# Fitting a minibinder to a coral lectin

A phenylalanine stands on a β-strand of the target, L-rhamnose-binding lectin ELEL-1-like isoform X2 from Acropora, amid a surface rich in lysine and arginine. The 73-residue starting minibinder lays a short strand near this ring and reaches across the target with its helices.

The target sequence, possibly one domain of the protein: MIVMNTETGIIIERKSNPTMNKNMMNRLKKMDKKVDNIMRIMRKVMKGDKPRIKPHNLSSFTICEGRAAKLICKAGRKMKIVQARYGRSNKRTCKGGPIRTTKCKATKSLVIVRKYCQRKASCVLRANNSVFGDPCYGTYKYLTVKYRCSK

The starting binder: QDNENAELEQLSDEEFREAAARGPGPQPSDKPWHEEILGSDALAARLELEALMEMDDEELEVYLYNEYIGPNQ

Structure prediction before any mutation:
């Protein structure tokens, strides 16, 4: 901590070195283990194989650009958003508009969909540029959302 | 099966405005959400990391595959 000495209007106080307590050390160790696990899984997916085991109760829905939808978890369950992508990754999905590229992804899609839907029983989404930005001008886009419903 | 508790209901423009006015989700606002997040790449990255920290192994595999390996890199 910097403190002003009174002669010059500045008082200098030596900052004691903080001692990391046992609870903080345990939390850091848990985070470190999670990061290692994420990296392990990333190395696995880098081999290119599609996941063979999908999460229990994982749903996947697609909303074409210009359309809106209500995502719903029944029976008092809440959403856990696993993946969201606004863009285009193929020519087959949501036909009926121009396709200039299939390499099109709004990079904030997950965070945006989680803001509206995470831990909700239902949420409303519109698949358009005003919500997600336009990652590829002139290409007809779509929003794909993968989520689970849990207690 | 895997989807028995999940449902999607497509909405007309009118239905969307009514649903947005009454509950969670994009409001009939003129301010795009992406502009608020895109103004801070650090915040967006932190929020993505927080999402990953909440996922189990199978969810992580799905997300990481689809985000970095799967359809159309």
């Amino acid at each position: 901590m910097i403190v002003m000495n009174t002669e010059t209007g500045i008082i200098i106080e030596r900052k004691s070195n903080p001692t990391m307590n046992k609870n903080m050390m345990n939390r850091l160790k848990k985070m470190d283990k999670k990061v290692d696990n994420i990296m392990r899984i990333m190395r696995k997916v880098m081999k290119g194989d599609k996941p063979r085991i999908k999460p229990h109760n994982l749903s996947s829905f697609t909303i074409c650009e210009g359309r809106a939808a209500k995502l719903i978890c029944k029976a008092g369950r809440k959403m856990k958003i696993v993946q969201a992508r606004y863009g285009r990754s193929n020519k087959r999905t949501c036909k009926g508009g121009p396709i200039r590229t299939t390499k099109c992804k709004a990079t904030k899609s997950l965070v945006i969909v989680r803001k509206y839907c995470q831990r909700k029983a239902s949420c409303v989404l519109r698949a358009n540029n005003s919500v997600f930005g336009d990652p590829c001008y002139g290409t007809y886009k779509y929003l794909t959302v993968k989520y689970r419903c849990s207690k | 099966q895997d989807n028995e508790n999940a449902e999607l209901e497509q909405l007309s423009d009118e239905e969307f405005r009514e649903a947005a006015a009454r509950g969670p989700g994009p409001q009939p606002s003129d301010k795009p959400w992406h502009e608020e997040i895109l103004g801070s790449d650090a915040l967006a990255a932190r929020l993505e990391l927080e999402a990953l920290m909440e996922m189990d192994d199978e969810e992580l595999e799905v997300y990481l595959y689809n985000e970095y390996i799967g359809p159309n890199q």

Every structure here is predicted, and every reported effect comes from a computed assessment of the interface, not a measurement. All mutations are in the binder, and each design is made from the best so far, called the working design.

## Helix 4 and the paired strand

Against the starting design, glutamate 59 to arginine likely loses on binding by a wide margin. Glu59, in helix 4, forms salt bridges with target Lys80 and Arg148 and rests against target Pro55 and Val82. Arginine only grazes Arg148, probably because a positive charge is unwelcome between two basic side chains.

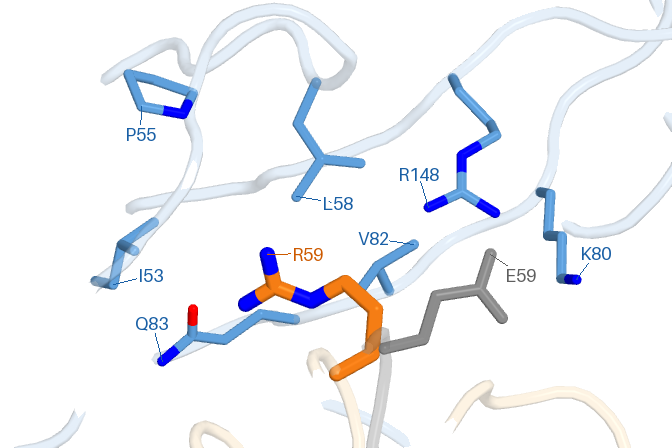
Glutamate 59 to arginine near target Lys80, Val82 and Arg148, with the old side chain gray, the new one orange and target residues blue. Here and below, any dashes link polar atoms that lie close in one sampled model; the text follows the consensus of the predictions, so the two can differ.

Grafting asparagine 5 to serine, glutamate 54 to proline, glutamate 67 to alanine and glutamine 73 to serine onto the working design greatly loosens its predicted grip. No reliable pose emerges. Originally, Asn5 pairs its backbone with target Lys74, while Glu54 and Glu67 form salt bridges with target Arg114 and Lys105. Losing those charges or putting proline in helix 3 could each contribute.

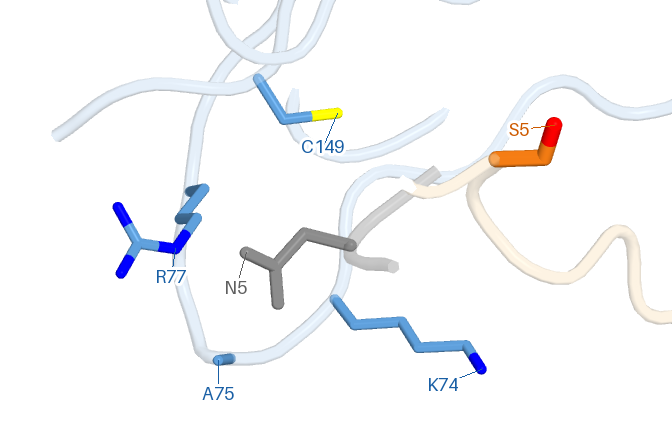
Asparagine 5 to serine, laid onto the earlier pose beside target Lys74 and Arg77.

Together, glutamate 9 to tyrosine, glutamate 54 to glutamine, glutamate 58 to valine and asparagine 72 to phenylalanine are predicted to be neutral for binding. Tyr9 adds contact with target Ile72, Gln54 replaces the salt bridge to target Arg114 with a hydrogen bond, and Val58 gains target Lys54. Phe72 leaves target Ser89 for Pro51 and Lys54. Gains and losses may cancel, and none of these mutations is kept.

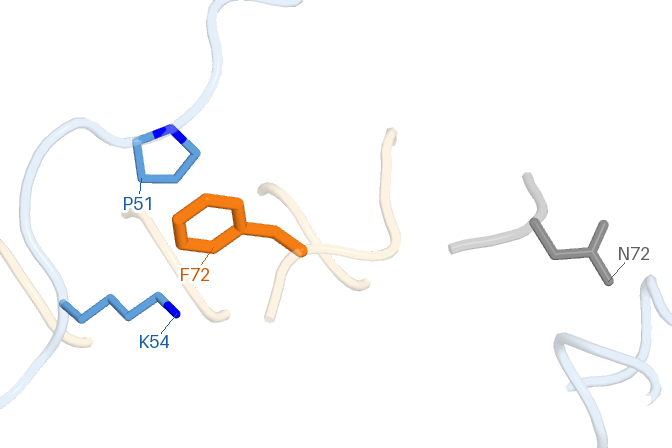
Asparagine 72 to phenylalanine near target Pro51 and Lys54, with the old binder laid onto the new pose.

The next design carries asparagine 5 to tryptophan and leucine 11 to valine, and is expected to be much the weaker binder. These positions flank the binder's strand. Trp5 loses the backbone pairing with target Lys74, and the shorter Val11 still meets target Ala68 and Ala69 but no longer reaches Lys70 or Val124. The strand plausibly loosens at both ends.

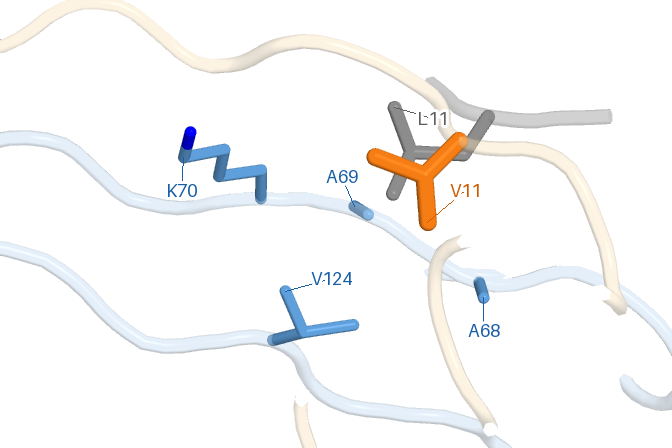
Leucine 11 to valine among target Ala68, Ala69, Lys70 and Val124.

Against the working design, aspartate 2 to serine, glutamate 4 to aspartate, aspartate 13 to alanine and aspartate 56 to tryptophan likely lose on binding. The two amino-terminal positions now have little target contact. Ala13, in helix 1, gives up a salt bridge to target Arg126, and Trp56 touches target Arg148 without pairing charges. Binder Leu11 also loses its backbone bond to target Ala68, so several causes are possible.

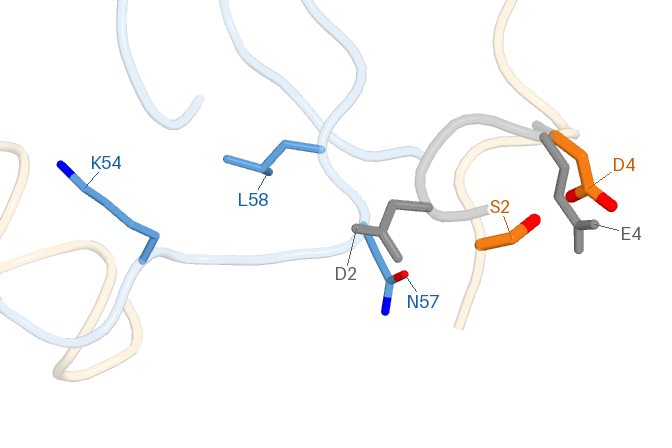
Aspartate 2 to serine and glutamate 4 to aspartate near target Lys54, Asn57 and Leu58.

## Helix 2 and the ends of the chain

Introducing isoleucine 37 to asparagine and glutamate 58 to arginine leaves the predicted grip about the same. In helix 2, Asn37 abandons isoleucine's contacts with target Lys108, Val111 and Ile112, but binder Leu38 picks up Val111, perhaps compensating. Arg58 still lies against target Ile53 and Pro55 and adds Lys54. Unlike Glu59, Glu58 has no salt bridge to lose. Neither mutation is retained.

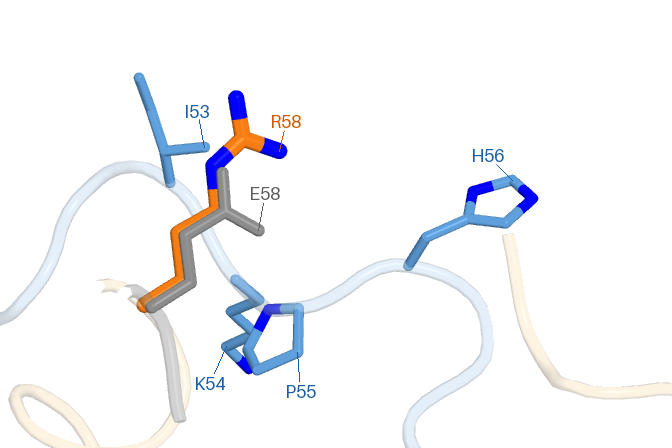
Glutamate 58 to arginine beside target Ile53, Lys54 and Pro55.

The combination of glutamine 10 to arginine, leucine 11 to glutamine, methionine 53 to valine and glutamate 59 to leucine is computed to be unfavorable for binding. The pose shifts, and Arg10 and Gln11 make no steady contact. Val53 lets go of target Met31. Leu59 preserves much of the glutamate's packing but neither salt bridge. The result is consistent with a need for a nonpolar residue at 11 and an acid at 59, though it isolates neither.

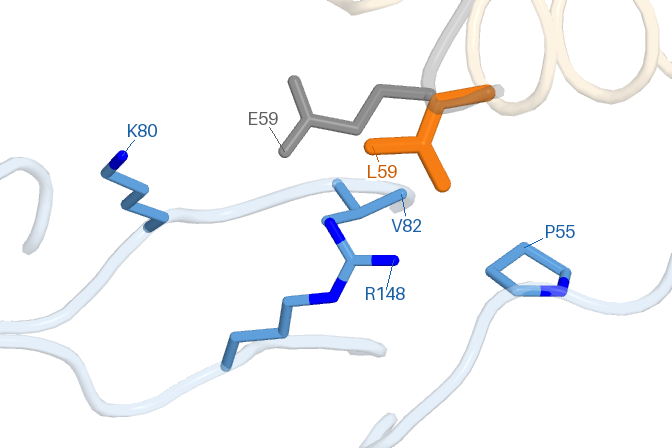
Glutamate 59 to leucine among target Pro55, Lys80, Val82 and Arg148.

The tryptophan 33 to methionine design is predicted to be neither stronger nor weaker. The tryptophan in helix 2 lies against target Lys115 and Tyr116, whereas methionine touches target Val131 and makes a backbone hydrogen bond with Ser130. This patch seems to accept more than one arrangement. The starting sequence remains the working design.

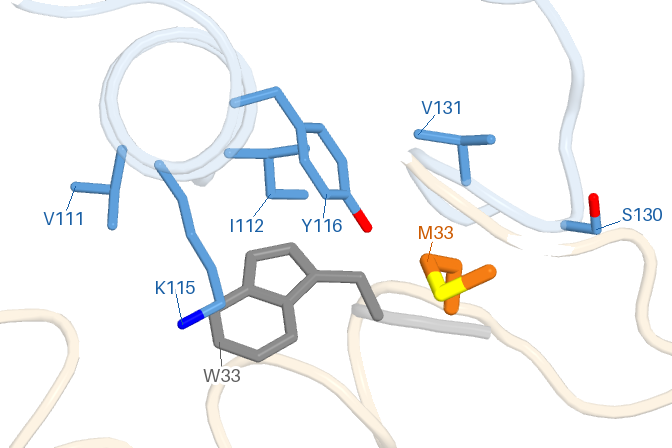
Tryptophan 33 to methionine near target Lys115, Tyr116, Ser130 and Val131.

Against the working design, asparagine 66 to aspartate and asparagine 72 to aspartate likely win on binding. Asp66, in helix 4, stays against target Gln83 and adds a salt bridge to Lys146. Asp72, in the tail, forms a salt bridge with target Arg92 and hydrogen bonds with Ser89 and Asn90. Each mutation adds negative charge with almost no change in size, which probably suits these basic neighbors. Both are carried forward.

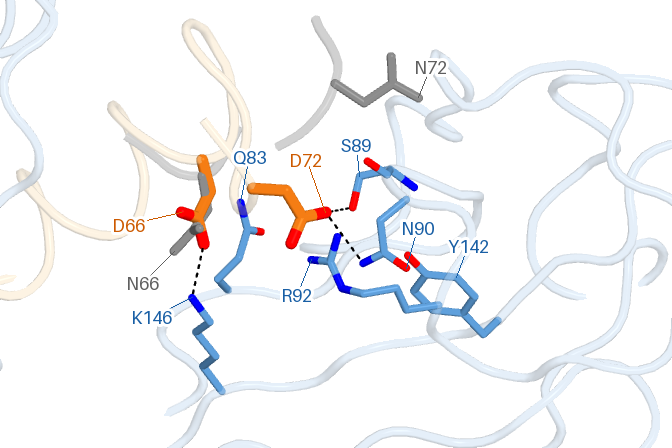
Asparagines 66 and 72 to aspartate near target Gln83, Ser89, Arg92 and Lys146, with the old binder laid onto the new pose.

Grafting on aspartate 2 to asparagine, asparagine 3 to aspartate, aspartate 56 to alanine and glutamate 58 to aspartate improves the predicted grip. Asn2 moves from target Asn57 to Ser59 and Phe61 and bonds to the backbone of Ser60. Asp3 turns a glancing contact into a backbone hydrogen bond to target Ser59. Ala56 surrenders its salt bridge to target Arg148, and Asp58 retains only target Pro55. A better seated amino terminus may outweigh these losses, and all four mutations enter the working design.

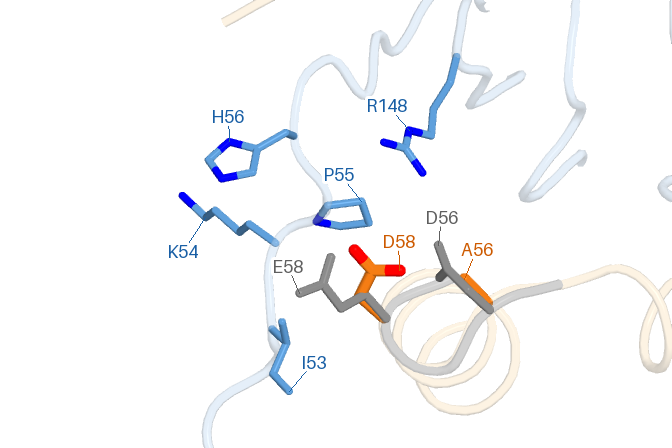
Glutamate 58 to aspartate and aspartate 56 to alanine near target Ile53, Pro55 and Arg148.

## Nonpolar patches and their charged borders

Leucine 8 to methionine, leucine 60 to phenylalanine, glutamate 61 to lysine and glutamate 67 to arginine are, as a set, predicted to be highly unfavorable. The complex cannot be modelled with confidence. In the working design, Leu8 nestles among target Phe61, Ile63, Ala69 and Leu71, Leu60 meets target Ile38 and Ile41, and Glu67 pairs with target Lys105. Reshaping two nonpolar contacts and reversing two charges offers several routes to this loss.

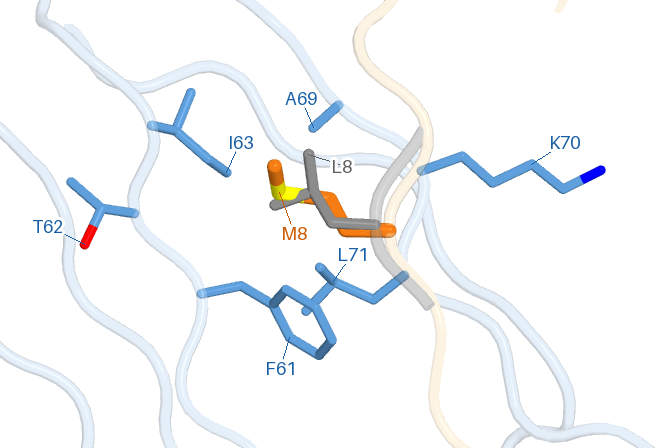
Leucine 8 to methionine among target Phe61, Ile63, Ala69 and Leu71.

The glutamate 7 to glutamine design is expected to bind about as well as the working design. The salt bridge to target Lys74 becomes a hydrogen bond, while the backbone bonds to target Ile72 and Tyr147 persist. Strand pairing appears to matter more than charge here, and Glu7 stays.

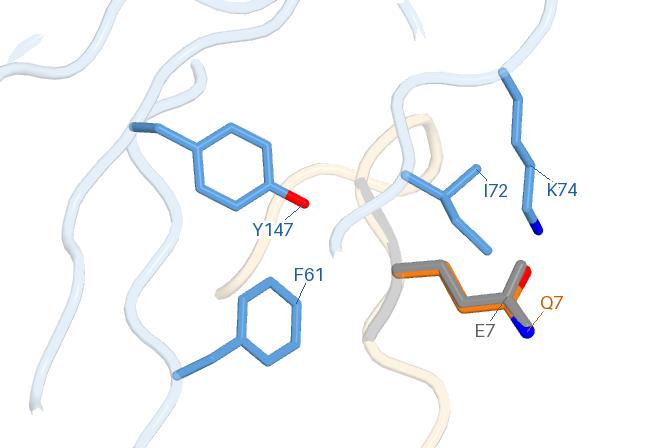
Glutamate 7 to glutamine beside target Ile72, Lys74 and Tyr147.

Against the working design, phenylalanine 16 to tryptophan and alanine 51 to aspartate likely lose heavily. Trp16, in helix 1, touches the same target residues as before: Ala68, Val124 and Arg126. Asp51, in helix 3, even gains a salt bridge to target Arg114. Binder His34 loses hydrogen bonds to target Tyr116, but the contacts do not clearly explain so large a drop.

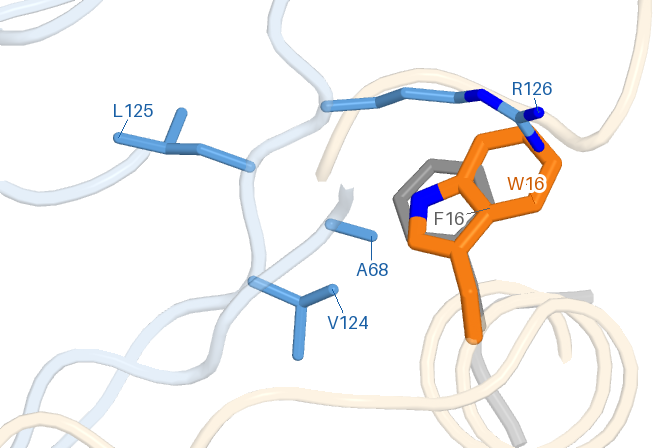
Phenylalanine 16 to tryptophan against target Ala68, Val124 and Arg126.

Adding glutamate 9 to tyrosine on its own loosens the predicted grip. Tyrosine keeps the backbone pairing with target Lys70 and adds contact with Ile72, yet binder Ala6, Glu7 and Leu8 lose contact with target Phe61, Ile72 and Ile63, respectively. The ring may unsettle the strand. In the earlier tie that included Tyr9, the accompanying mutations or the different background may have masked this cost.

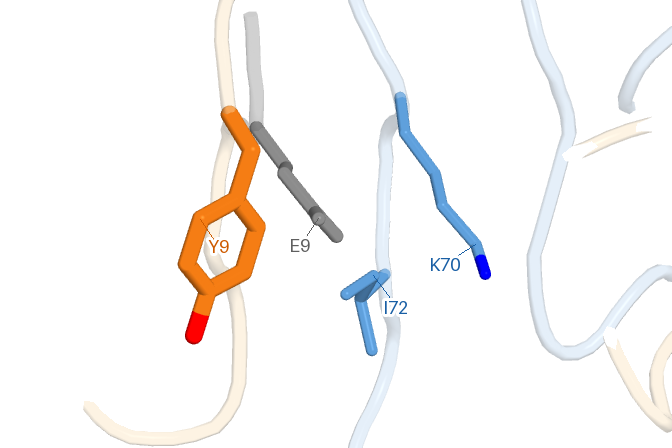
Glutamate 9 to tyrosine beside target Lys70 and Ile72.

Combining asparagine 2 to leucine, leucine 38 to valine, glutamate 59 to tryptophan and leucine 60 to isoleucine is computed to be very unfavorable for binding. No dependable pose is found. Leucine cannot make Asn2's side-chain hydrogen bond, tryptophan cannot supply Glu59's salt bridges, and the β-branched residues at 38 and 60 suit helices less well than leucine. Any of these could contribute.

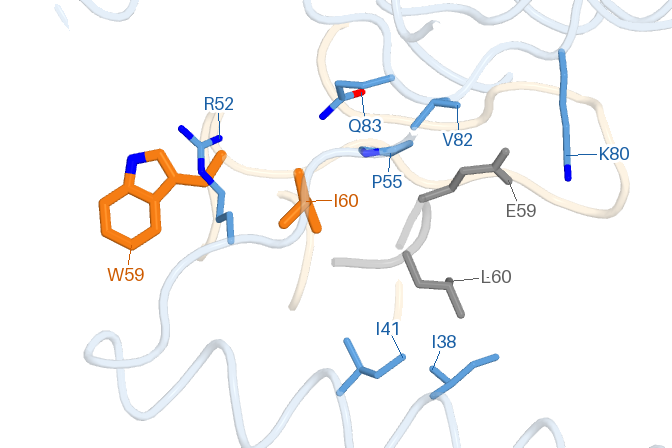
Glutamate 59 to tryptophan and leucine 60 to isoleucine, laid onto the earlier pose near target Ile38, Ile41, Lys80 and Val82.

## The connecting loop and helical faces

The proline 24 to leucine design is predicted to be the stronger binder. Pro24, in the loop between helices 1 and 2, only brushes target Tyr116. Leu24 instead lies against target Val124 and forms a backbone hydrogen bond with it. Leucine has the backbone NH that proline lacks, which may let the loop pair with this target strand. Leu24 joins the working design.

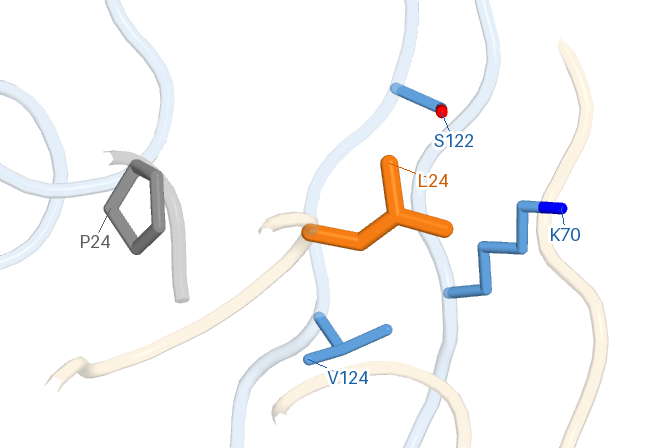
Proline 24 to leucine near target Lys70, Ser122 and Val124, with the old binder laid onto the new pose.

Against the working design, glutamine 1 to tryptophan, tryptophan 33 to valine, isoleucine 37 to tyrosine and aspartate 58 to phenylalanine likely lose badly. Trp1 scarcely meets the target, and Phe58 adds target Ile53. Val33 and Tyr37 both leave target Val111, and Tyr37 loses a backbone bond to target Lys108. Helix 2 seems to be reseated, but earlier designs tolerate changes at 33 and 37, so the cause is uncertain.

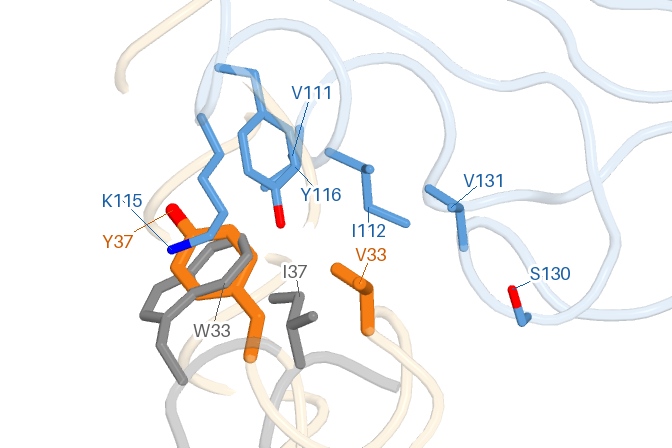
Tryptophan 33 to valine and isoleucine 37 to tyrosine near target Val111, Lys115, Tyr116 and Val131, with the old binder laid onto the new pose.

Grafting tyrosine 63 to isoleucine onto the working design sharply loosens its predicted grip. The tyrosine spans target Gln83 and Leu110, whereas isoleucine keeps Gln83 and touches Lys146 in place of Leu110. Nearby, binder Leu60 loses target Ile38, and binder Val62 loses target Leu58 and Val82. The long aromatic side chain probably helps seat this stretch of helix 4.

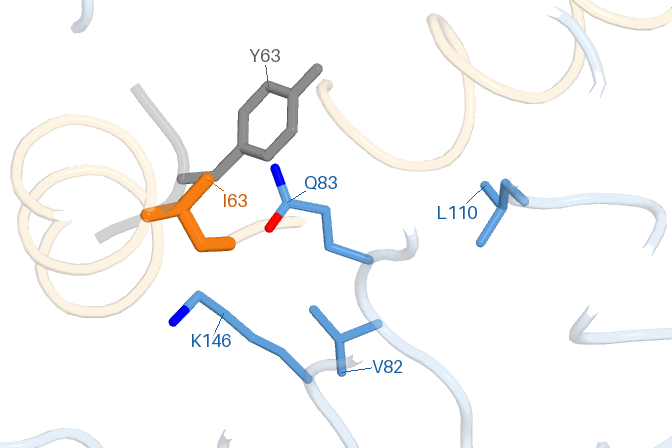
Tyrosine 63 to isoleucine among target Val82, Gln83, Leu110 and Lys146.

## The interface as a whole

The best design overall carries Asn2, Asp3, Leu24, Ala56, Asp58, Asp66 and Asp72. It is predicted to bind far better than the starting design, with a confidently modelled interface.

Its sequence: QNDENAELEQLSDEEFREAAARGLGPQPSDKPWHEEILGSDALAARLELEALMEMADDELEVYLYDEYIGPDQ

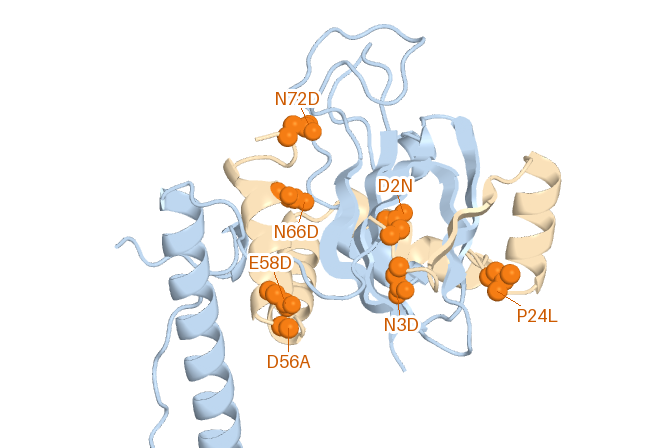
The final complex, with the target pale blue, the binder pale orange and side chains that differ from the start as orange spheres.

The predictions favor a binder whose helix 4 offers an acid at 59 to target Lys80 and Arg148 and a tyrosine at 63 to target Gln83 and Leu110. They also favor leucine at 24, pairing with target Val124. Single mutations support these three choices. Evidence from combined mutations favors aspartates at 66 and 72, facing target Lys146 and Arg92, and small polar residues at 2 and 3. It also suggests preserving the paired strand, with Asn5 and Leu11 at its ends, and the nonpolar contacts of Leu8 and Leu60.

Positions 7, 33 and 58 appear more forgiving, and an added salt bridge or contact does not guarantee a predicted gain. The changes to avoid, on these predictions, are a positive charge at 59, a shorter branched side chain at 63 and a tyrosine at 9.